How can a binder grip a surface where small apolar patches lie among polar and charged side chains? Covering apolar groups is usually favorable, but each polar group taken out of water needs a new partner. A site of helix, strands and loops on the single-stranded DNA-binding protein of Mycobacteriales poses this problem to a 113-residue nanobody.

Target sequence: MYETHGTVVGTIITAPVTRSNSDGEEFLSFRMASTVRRRDFSTGDWRDGSTLYLTVTCRRRLMAGVAQSLAKGDPVMVTGEMQTSEYTSRDGTARSDLQLRATAIGPDLSRCTVTVERERRAAPDAVGDATAVPDADSLVA

Starting nanobody: DVQLVESGGGLVQPGGSLRLSCAASESIASFLAMAWYRQGPGEQRELVAVILDSGLEIYADSVKGRFTISRDNAKNMVYLLMSNLRPEDTAVYYCNRGRRGPWGQGTQVTVSS

Backbone model:
Amino acid sequence: MYETHGTVVGTIITAPVTRSNSDGEEFLSFRMASTVRRRDFSTGDWRDGSTLYLTVTCRRRLMAGVAQSLAKGDPVMVTGEMQTSEYTSRDGTARSDLQLRATAIGPDLSRCTVTVERERRAAPDAVGDATAVPDADSLVA
Amino acid sequence: DVQLVESGGGLVQPGGSLRLSCAASESIASFLAMAWYRQGPGEQRELVAVILDSGLEIYADSVKGRFTISRDNAKNMVYLLMSNLRPEDTAVYYCNRGRRGPWGQGTQVTVSS
Repeated sequence: MYETHGTVVGTIITAPVTRSNSDGEEFLSFRMASTVRRRDFSTGDWRDGSTLYLTVTCRRRLMAGVAQSLAKGDPVMVTGEMQTSEYTSRDGTARSDLQLRATAIGPDLSRCTVTVERERRAAPDAVGDATAVPDADSLVA
Repeated sequence: DVQLVESGGGLVQPGGSLRLSCAASESIASFLAMAWYRQGPGEQRELVAVILDSGLEIYADSVKGRFTISRDNAKNMVYLLMSNLRPEDTAVYYCNRGRRGPWGQGTQVTVSS
């Protein structure tokens, strides 16, 4: 009901690493930074404004794409569910961290070029696939 | 700089099995992932399987349940065990550390009766 979904554009600032949650489910995690660029009206030059830092987590098929395609320093756009994660550091200090559970991640093409290696889509896997009927009389042409 | 050499391809009948090997010229232990790709005639290269440094295996839907990826960091080897092969698995198979790493020459797999 009150889930926050957002899109953040920025740069990967730590190498992606594998982690596990308390249920043993594995995911990839990395930090990213999103820095606002502001035009200096007096000079016409661009300069850095505020920076948003967050932890991005990736699961399932997204893990393979990230592990194969992205690294520290890469310009990215991430989208997904955002929340604050609270924890206690080793020294007992309360800490909080902005987290995004990614549903999609892509390169920011304003800052790079890429080559896409598309996965071949398996034929639609309707229940009762080709194993059920070898007849060539398909539903549609 | 790492050199990757694929081997183990060949001609096999439908339903058969093959084991592909990928030998790396240097340590793969620090690589986040190693992967197998394949490219059929006239097709773009596609991802088949990924194995992460944790040992987690991730498969394309078209091969899930039939193929098994593994890595042996001590031997600098990555393997792809292919079972229940189908004609559509016919391709040149490549191993790779990621899109930023080098491609090897590949190994041909042909599935035909």

Every structure and binding outcome here comes from prediction, and none from measurement. Numbering runs sequentially along each chain, without an antibody scheme, and residues belong to the binder unless marked as the target's. Each mutant is made from, and compared with, the baseline, meaning the best design so far.

Problem: Does the S54A, N96L mutant hold on to the target more tightly?

Solution: Seemingly not; its predicted grip loosens greatly. In the baseline, S54 in CDR2 rests against target T18 and hydrogen-bonds to target E26, while N96 in CDR3 grazes target Q68. Alanine lacks the hydroxyl for that bond, but the mutant cannot be placed reliably, and neither change can be singled out.

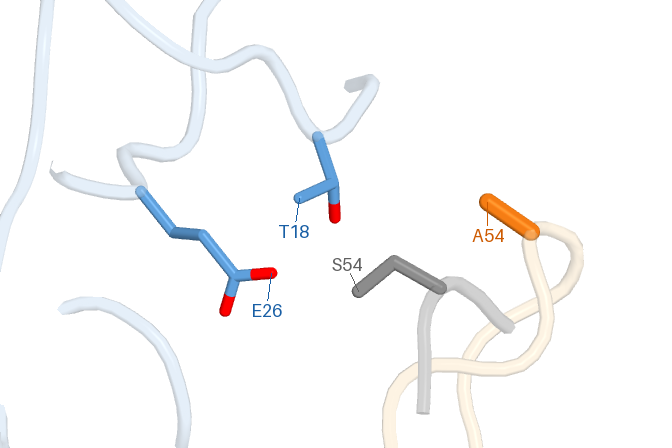
S54A is shown beside target T18 and E26, with the old side chain gray, the new one orange and target residues blue. Here and below, any dashes link polar atoms that lie close in one sampled model; the text follows the consensus of the predictions, so the two can differ.

Problem: Might the L52H, R100L mutant be expected to bind more poorly?

Solution: Yes, much poorer binding is expected. L52 in CDR2 lightly brushes target T18 and A67, and R100 in CDR3 just reaches target A71. One position gains polarity and the other loses its charge, but without a dependable model of the complex, the cause stays open.

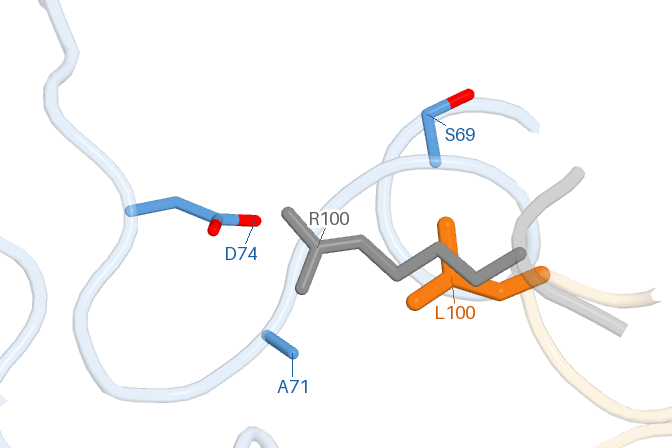
R100L is overlaid on the earlier pose, near target S69, A71 and D74.

Problem: True or false: A35Y with Y59D makes the nanobody a weaker binder.

Solution: True, it is predicted to become far weaker. A35 in CDR1 sits against target Q68, and Y59 in CDR2 skims target R61. Tyrosine may be too bulky for the alanine's place, though no clear binding geometry emerges to check this, and Y59D could contribute.

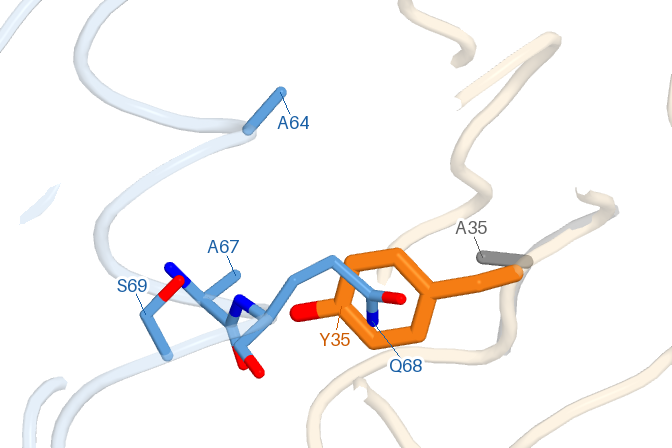
A35Y is overlaid on the earlier pose, near target A64, A67, Q68 and S69.

Problem: What happens to binding in the L32I mutant?

Solution: It likely goes down sharply. L32 in CDR1 nestles against target P16, L28 and A67, whereas the mutant finds no convincing placement. Isoleucine is similarly hydrophobic but branches nearer the backbone, which suggests that this apolar patch is sensitive to shape.

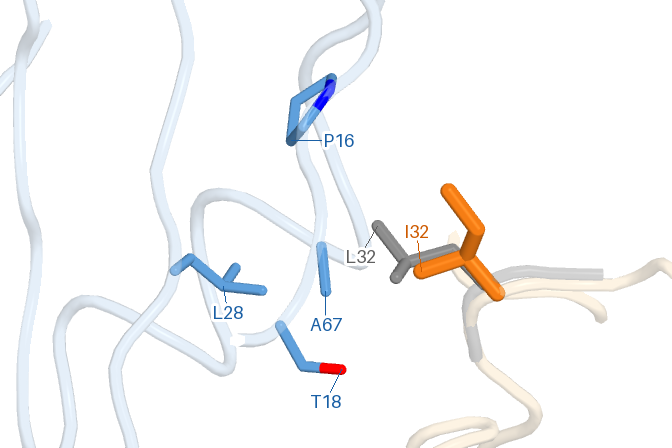
L32I is overlaid on the earlier pose, near target P16, T18, L28 and A67.

Problem: Could L52F weaken the interaction with the target?

Solution: Unlikely; it should strengthen it. Where leucine only brushes target T18 and A67, phenylalanine lies against both and adds target M63 and A64. The larger ring probably fills a mostly apolar gap between strand and helix. L52F joins the baseline.

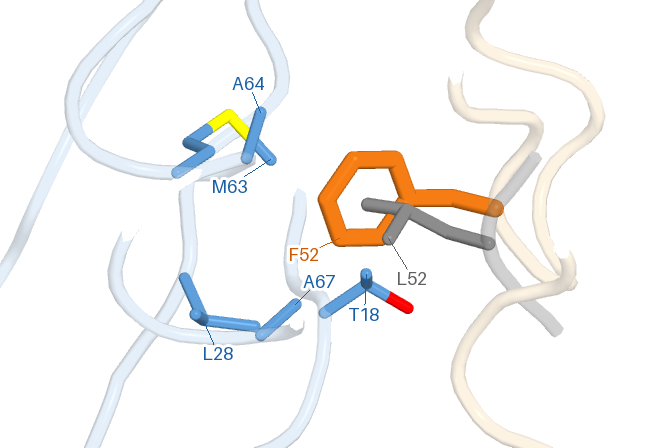
L52F is shown with target T18, L28, M63, A64 and A67.

Problem: Does the S54H, Y59F mutant hold on more tightly?

Solution: Seemingly not; its modelled grip is far looser. Position 54 trades a hydrogen bond to target E26 for bonding and packing with target T18, while position 59 still only skims target R61. Binder K64 now lies near that arginine, so repulsion between positive charges may add to the loss.

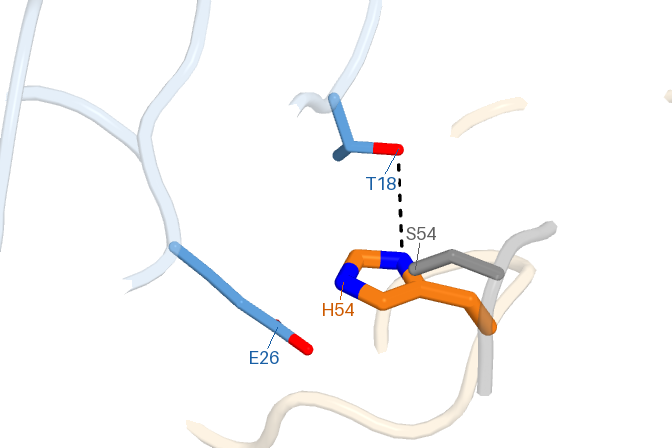
S54H is shown with target T18 and E26.

Problem: Might R99H be expected to make binding poorer?

Solution: No; binding should be similar. In the baseline, this CDR3 arginine has only glancing contact with target Q68 and A71. Histidine makes a backbone-to-backbone hydrogen bond with target Q68, which needs no particular side chain and may explain the tolerance. The baseline keeps R99.

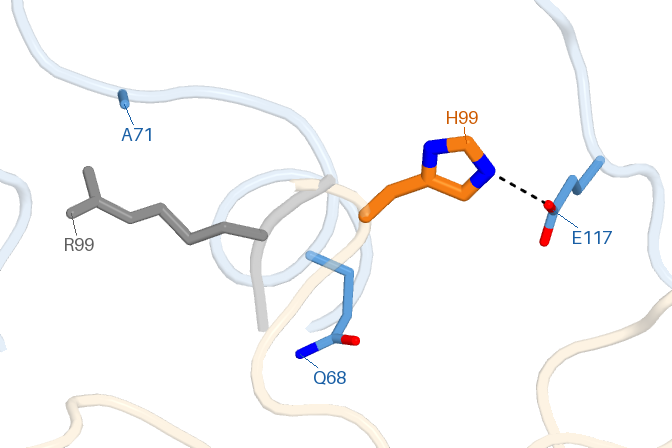
R99H is shown with target Q68, A71 and E117.

Problem: True or false: V50T with G98Q makes a weaker binder.

Solution: False; predicted binding barely shifts. In CDR2, T50 keeps valine's contact with target A64 but loses target Q68. In CDR3, Q98 leans on target Q68, which glycine hardly reaches, and hydrogen-bonds to the backbone of target A67 and L70. R97 gains a backbone hydrogen bond to target Q68, and R99 a salt bridge to target E117. Gains and losses may cancel, and neither change is kept.

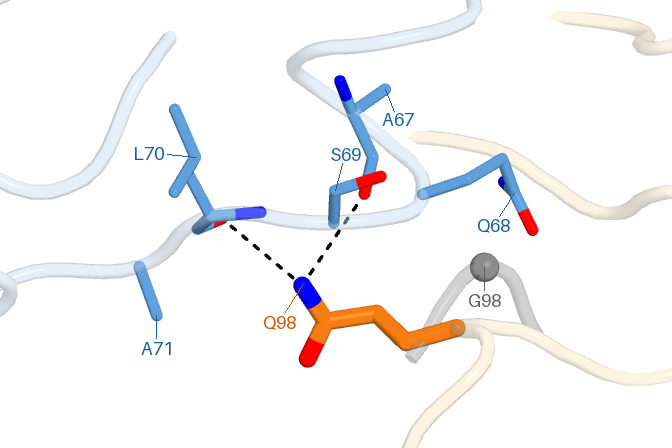
G98Q is shown with target A67, Q68, S69, L70 and A71.

Problem: What happens to binding with A33N and G98D?

Solution: It likely goes down. Both old residues merely graze target Q68; now N33 in CDR1 hydrogen-bonds to it and D98 rests against it. R97 and R99 gain contacts too, but L32 loses target A67 and F52 loses target T18. The added polar contacts apparently fail to repay the disturbed packing.

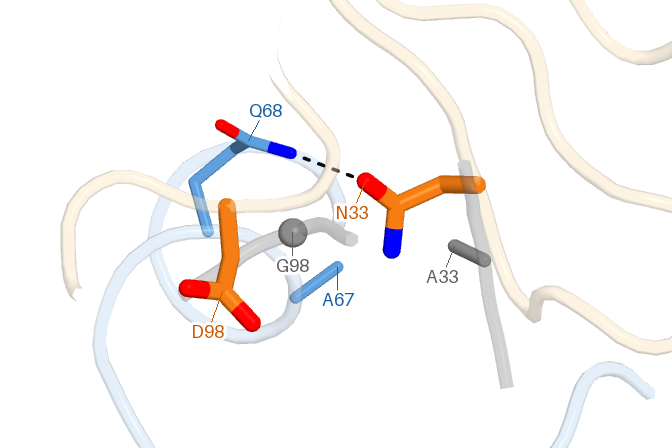
A33N and G98D are shown with target A67 and Q68.

Problem: Could L32R weaken the interaction?

Solution: Yes, it likely weakens it greatly. The baseline leucine touches target P16, V17, L28 and A67, all apolar, and the mutant has no trustworthy pose. A long, charged arginine presumably suits neither the shape nor the chemistry of this patch.

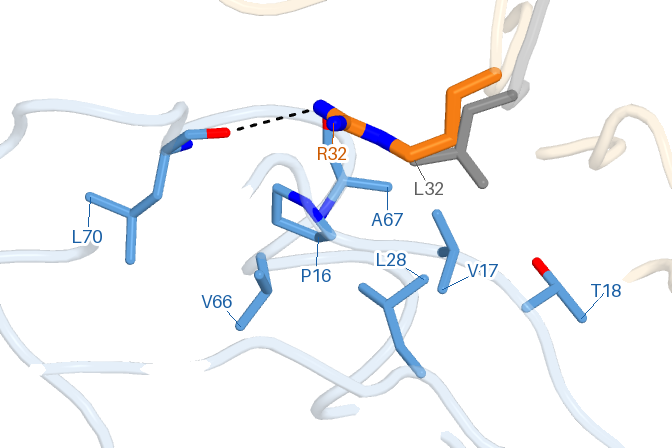
L32R is shown with target residues including P16, V17, L28 and A67.

Problem: Does the S54G, L56G mutant hold on more tightly?

Solution: Seemingly not; its computed grip loosens. Position 54 loses its hydrogen bond to target E26. L56 in CDR2 gives up packing against target E26 and M63, with glycine offering only a backbone hydrogen bond to that glutamate. Lost contact and a floppier loop may both matter.

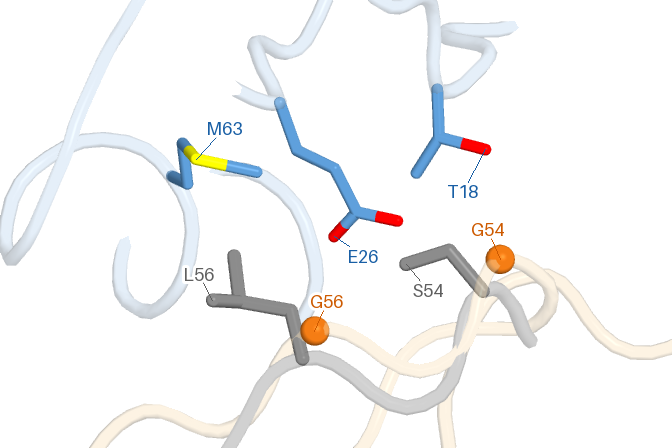
L56G and S54G are shown with target T18, E26 and M63.

Problem: Might the A35S, L56G mutant be expected to bind more poorly?

Solution: Yes, poorer binding is expected. S35 turns a faint contact with target Q68 into a hydrogen bond, but G56 loses target M63 and scarcely meets target E26. Both mutants carrying L56G fall behind, which points to the leucine's value without isolating it.

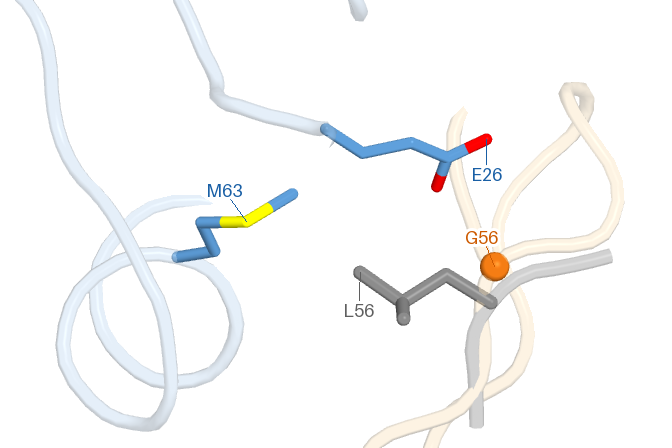
L56G is shown with target E26 and M63.

Problem: True or false: S54R with I58F makes a weaker binder.

Solution: False, it is predicted to become stronger. R54 exchanges serine's hydrogen bond to target E26 for one to target S20, and lies along target T18. F58 in CDR2 keeps isoleucine's contacts with target R61 and A64 but drops target R60. Arginine's reach and the ring's broad face could each help, and both changes enter the baseline.

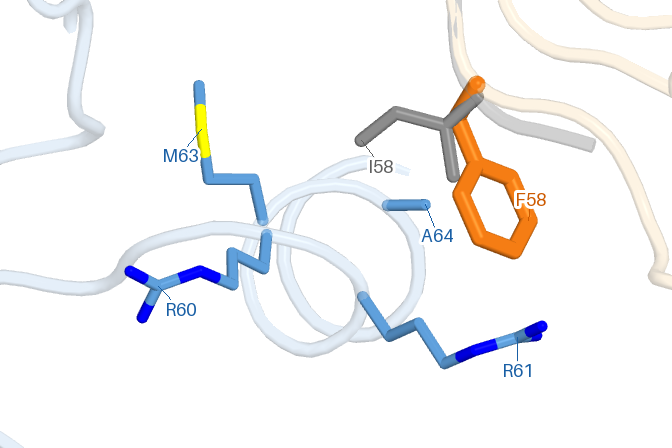
I58F is shown with target R60, R61, M63 and A64.

Problem: What happens to binding with G98H and R99W?

Solution: It likely drops steeply. H98 replaces a marginal contact with packing against target Q68 and S69 and a hydrogen bond to the former's backbone. W99 keeps the backbone bond to target Q68 and adds a hydrogen bond to target E117, while R100 gains bonds to target S69 and D74. These richer contacts do not explain the loss.

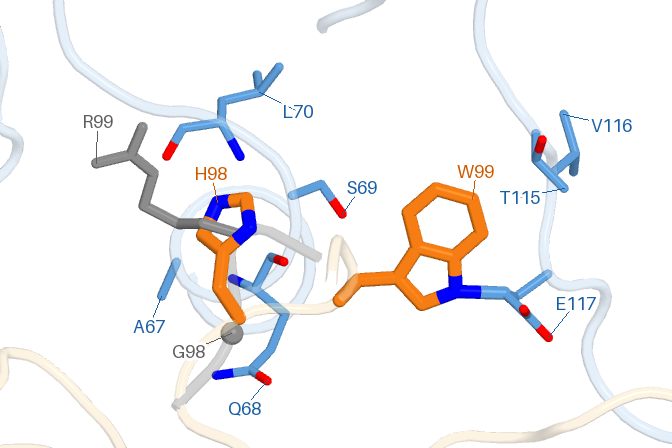
R99W and G98H are shown near target Q68, S69 and E117, with the old binder overlaid on the new pose.

Problem: Could D53Y weaken the interaction?

Solution: Yes, it likely weakens it. D53 in CDR2 hydrogen-bonds to target T18. Tyrosine only rests against that threonine, and neighboring R54 loses its own packing there. The ring may cost a useful bond while crowding its neighbor.

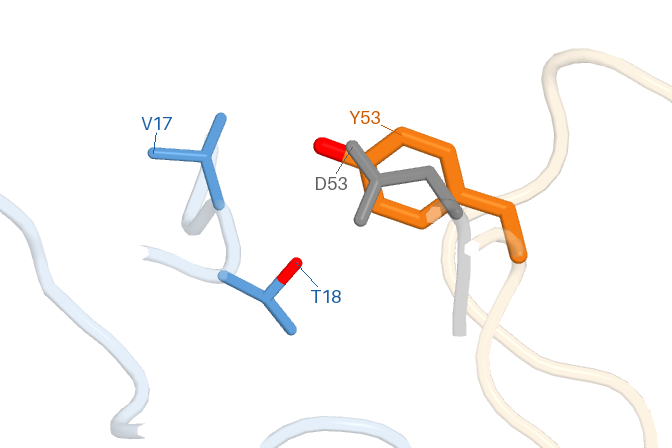
D53Y is shown with target V17 and T18.

Problem: Does the F31I, G98D mutant hold on more tightly?

Solution: Seemingly yes; tighter binding is predicted. Position 31 in CDR1 has no consistent target contact before or after. D98 settles against target Q68, which glycine only grazes; R97 gains a backbone hydrogen bond there, and R99 now lies against target Q68 and E117. Since G98D also appears in the poorer mutant with A33N, its partner change seems to matter, and credit cannot be assigned. Both changes are kept.

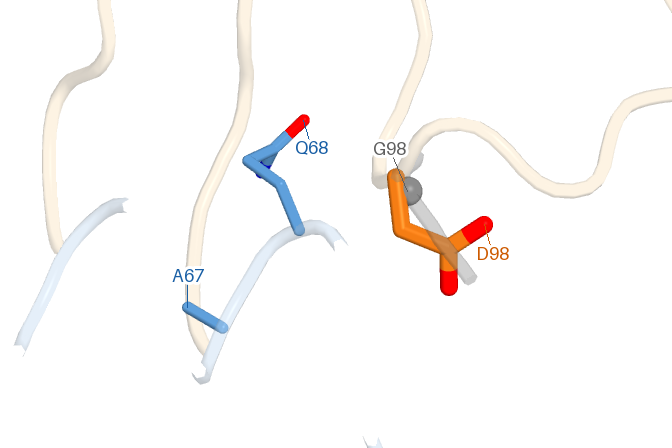
G98D is shown with target A67 and Q68.

The best design overall carries F31I, L52F, S54R, I58F and G98D, and is predicted to bind far better than the starting nanobody, in a confidently modelled pose.

Final sequence: DVQLVESGGGLVQPGGSLRLSCAASESIASILAMAWYRQGPGEQRELVAVIFDRGLEFYADSVKGRFTISRDNAKNMVYLLMSNLRPEDTAVYYCNRDRRGPWGQGTQVTVSS

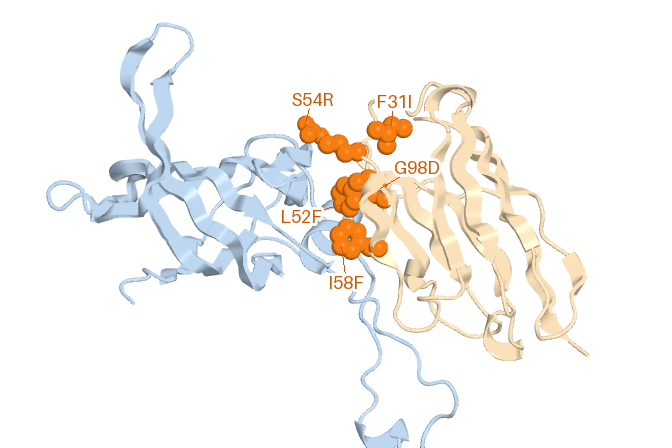
The whole final complex is shown with the target pale blue, the binder pale orange and side chains that differ from the start as orange spheres.

The predictions favor well-fitted hydrophobic side chains at the center: leucine at 32 against target P16, V17, L28 and A67, and phenylalanine at 52 between target T18 and the helix. Single changes support both. V50, L56 and F58 extend this packing over target M63 and A64, though their separate contributions are less certain.

Around that center, the favored design offers polar partners. D53 and R54 hydrogen-bond to target T18, and R54 also to target S20. Y37 and the CDR3 backbone bond to target Q68, with D98 alongside, while D61, R99 and R100 form salt bridges with target R61, E117 and D74, respectively.

The predictions disfavor isoleucine or arginine at 32, tyrosine at 53 and, within paired changes, glycine at 56 or bulky rings at both 98 and 99. Extra hydrogen bonds alone are a poor guide to predicted binding, especially when existing packing is lost.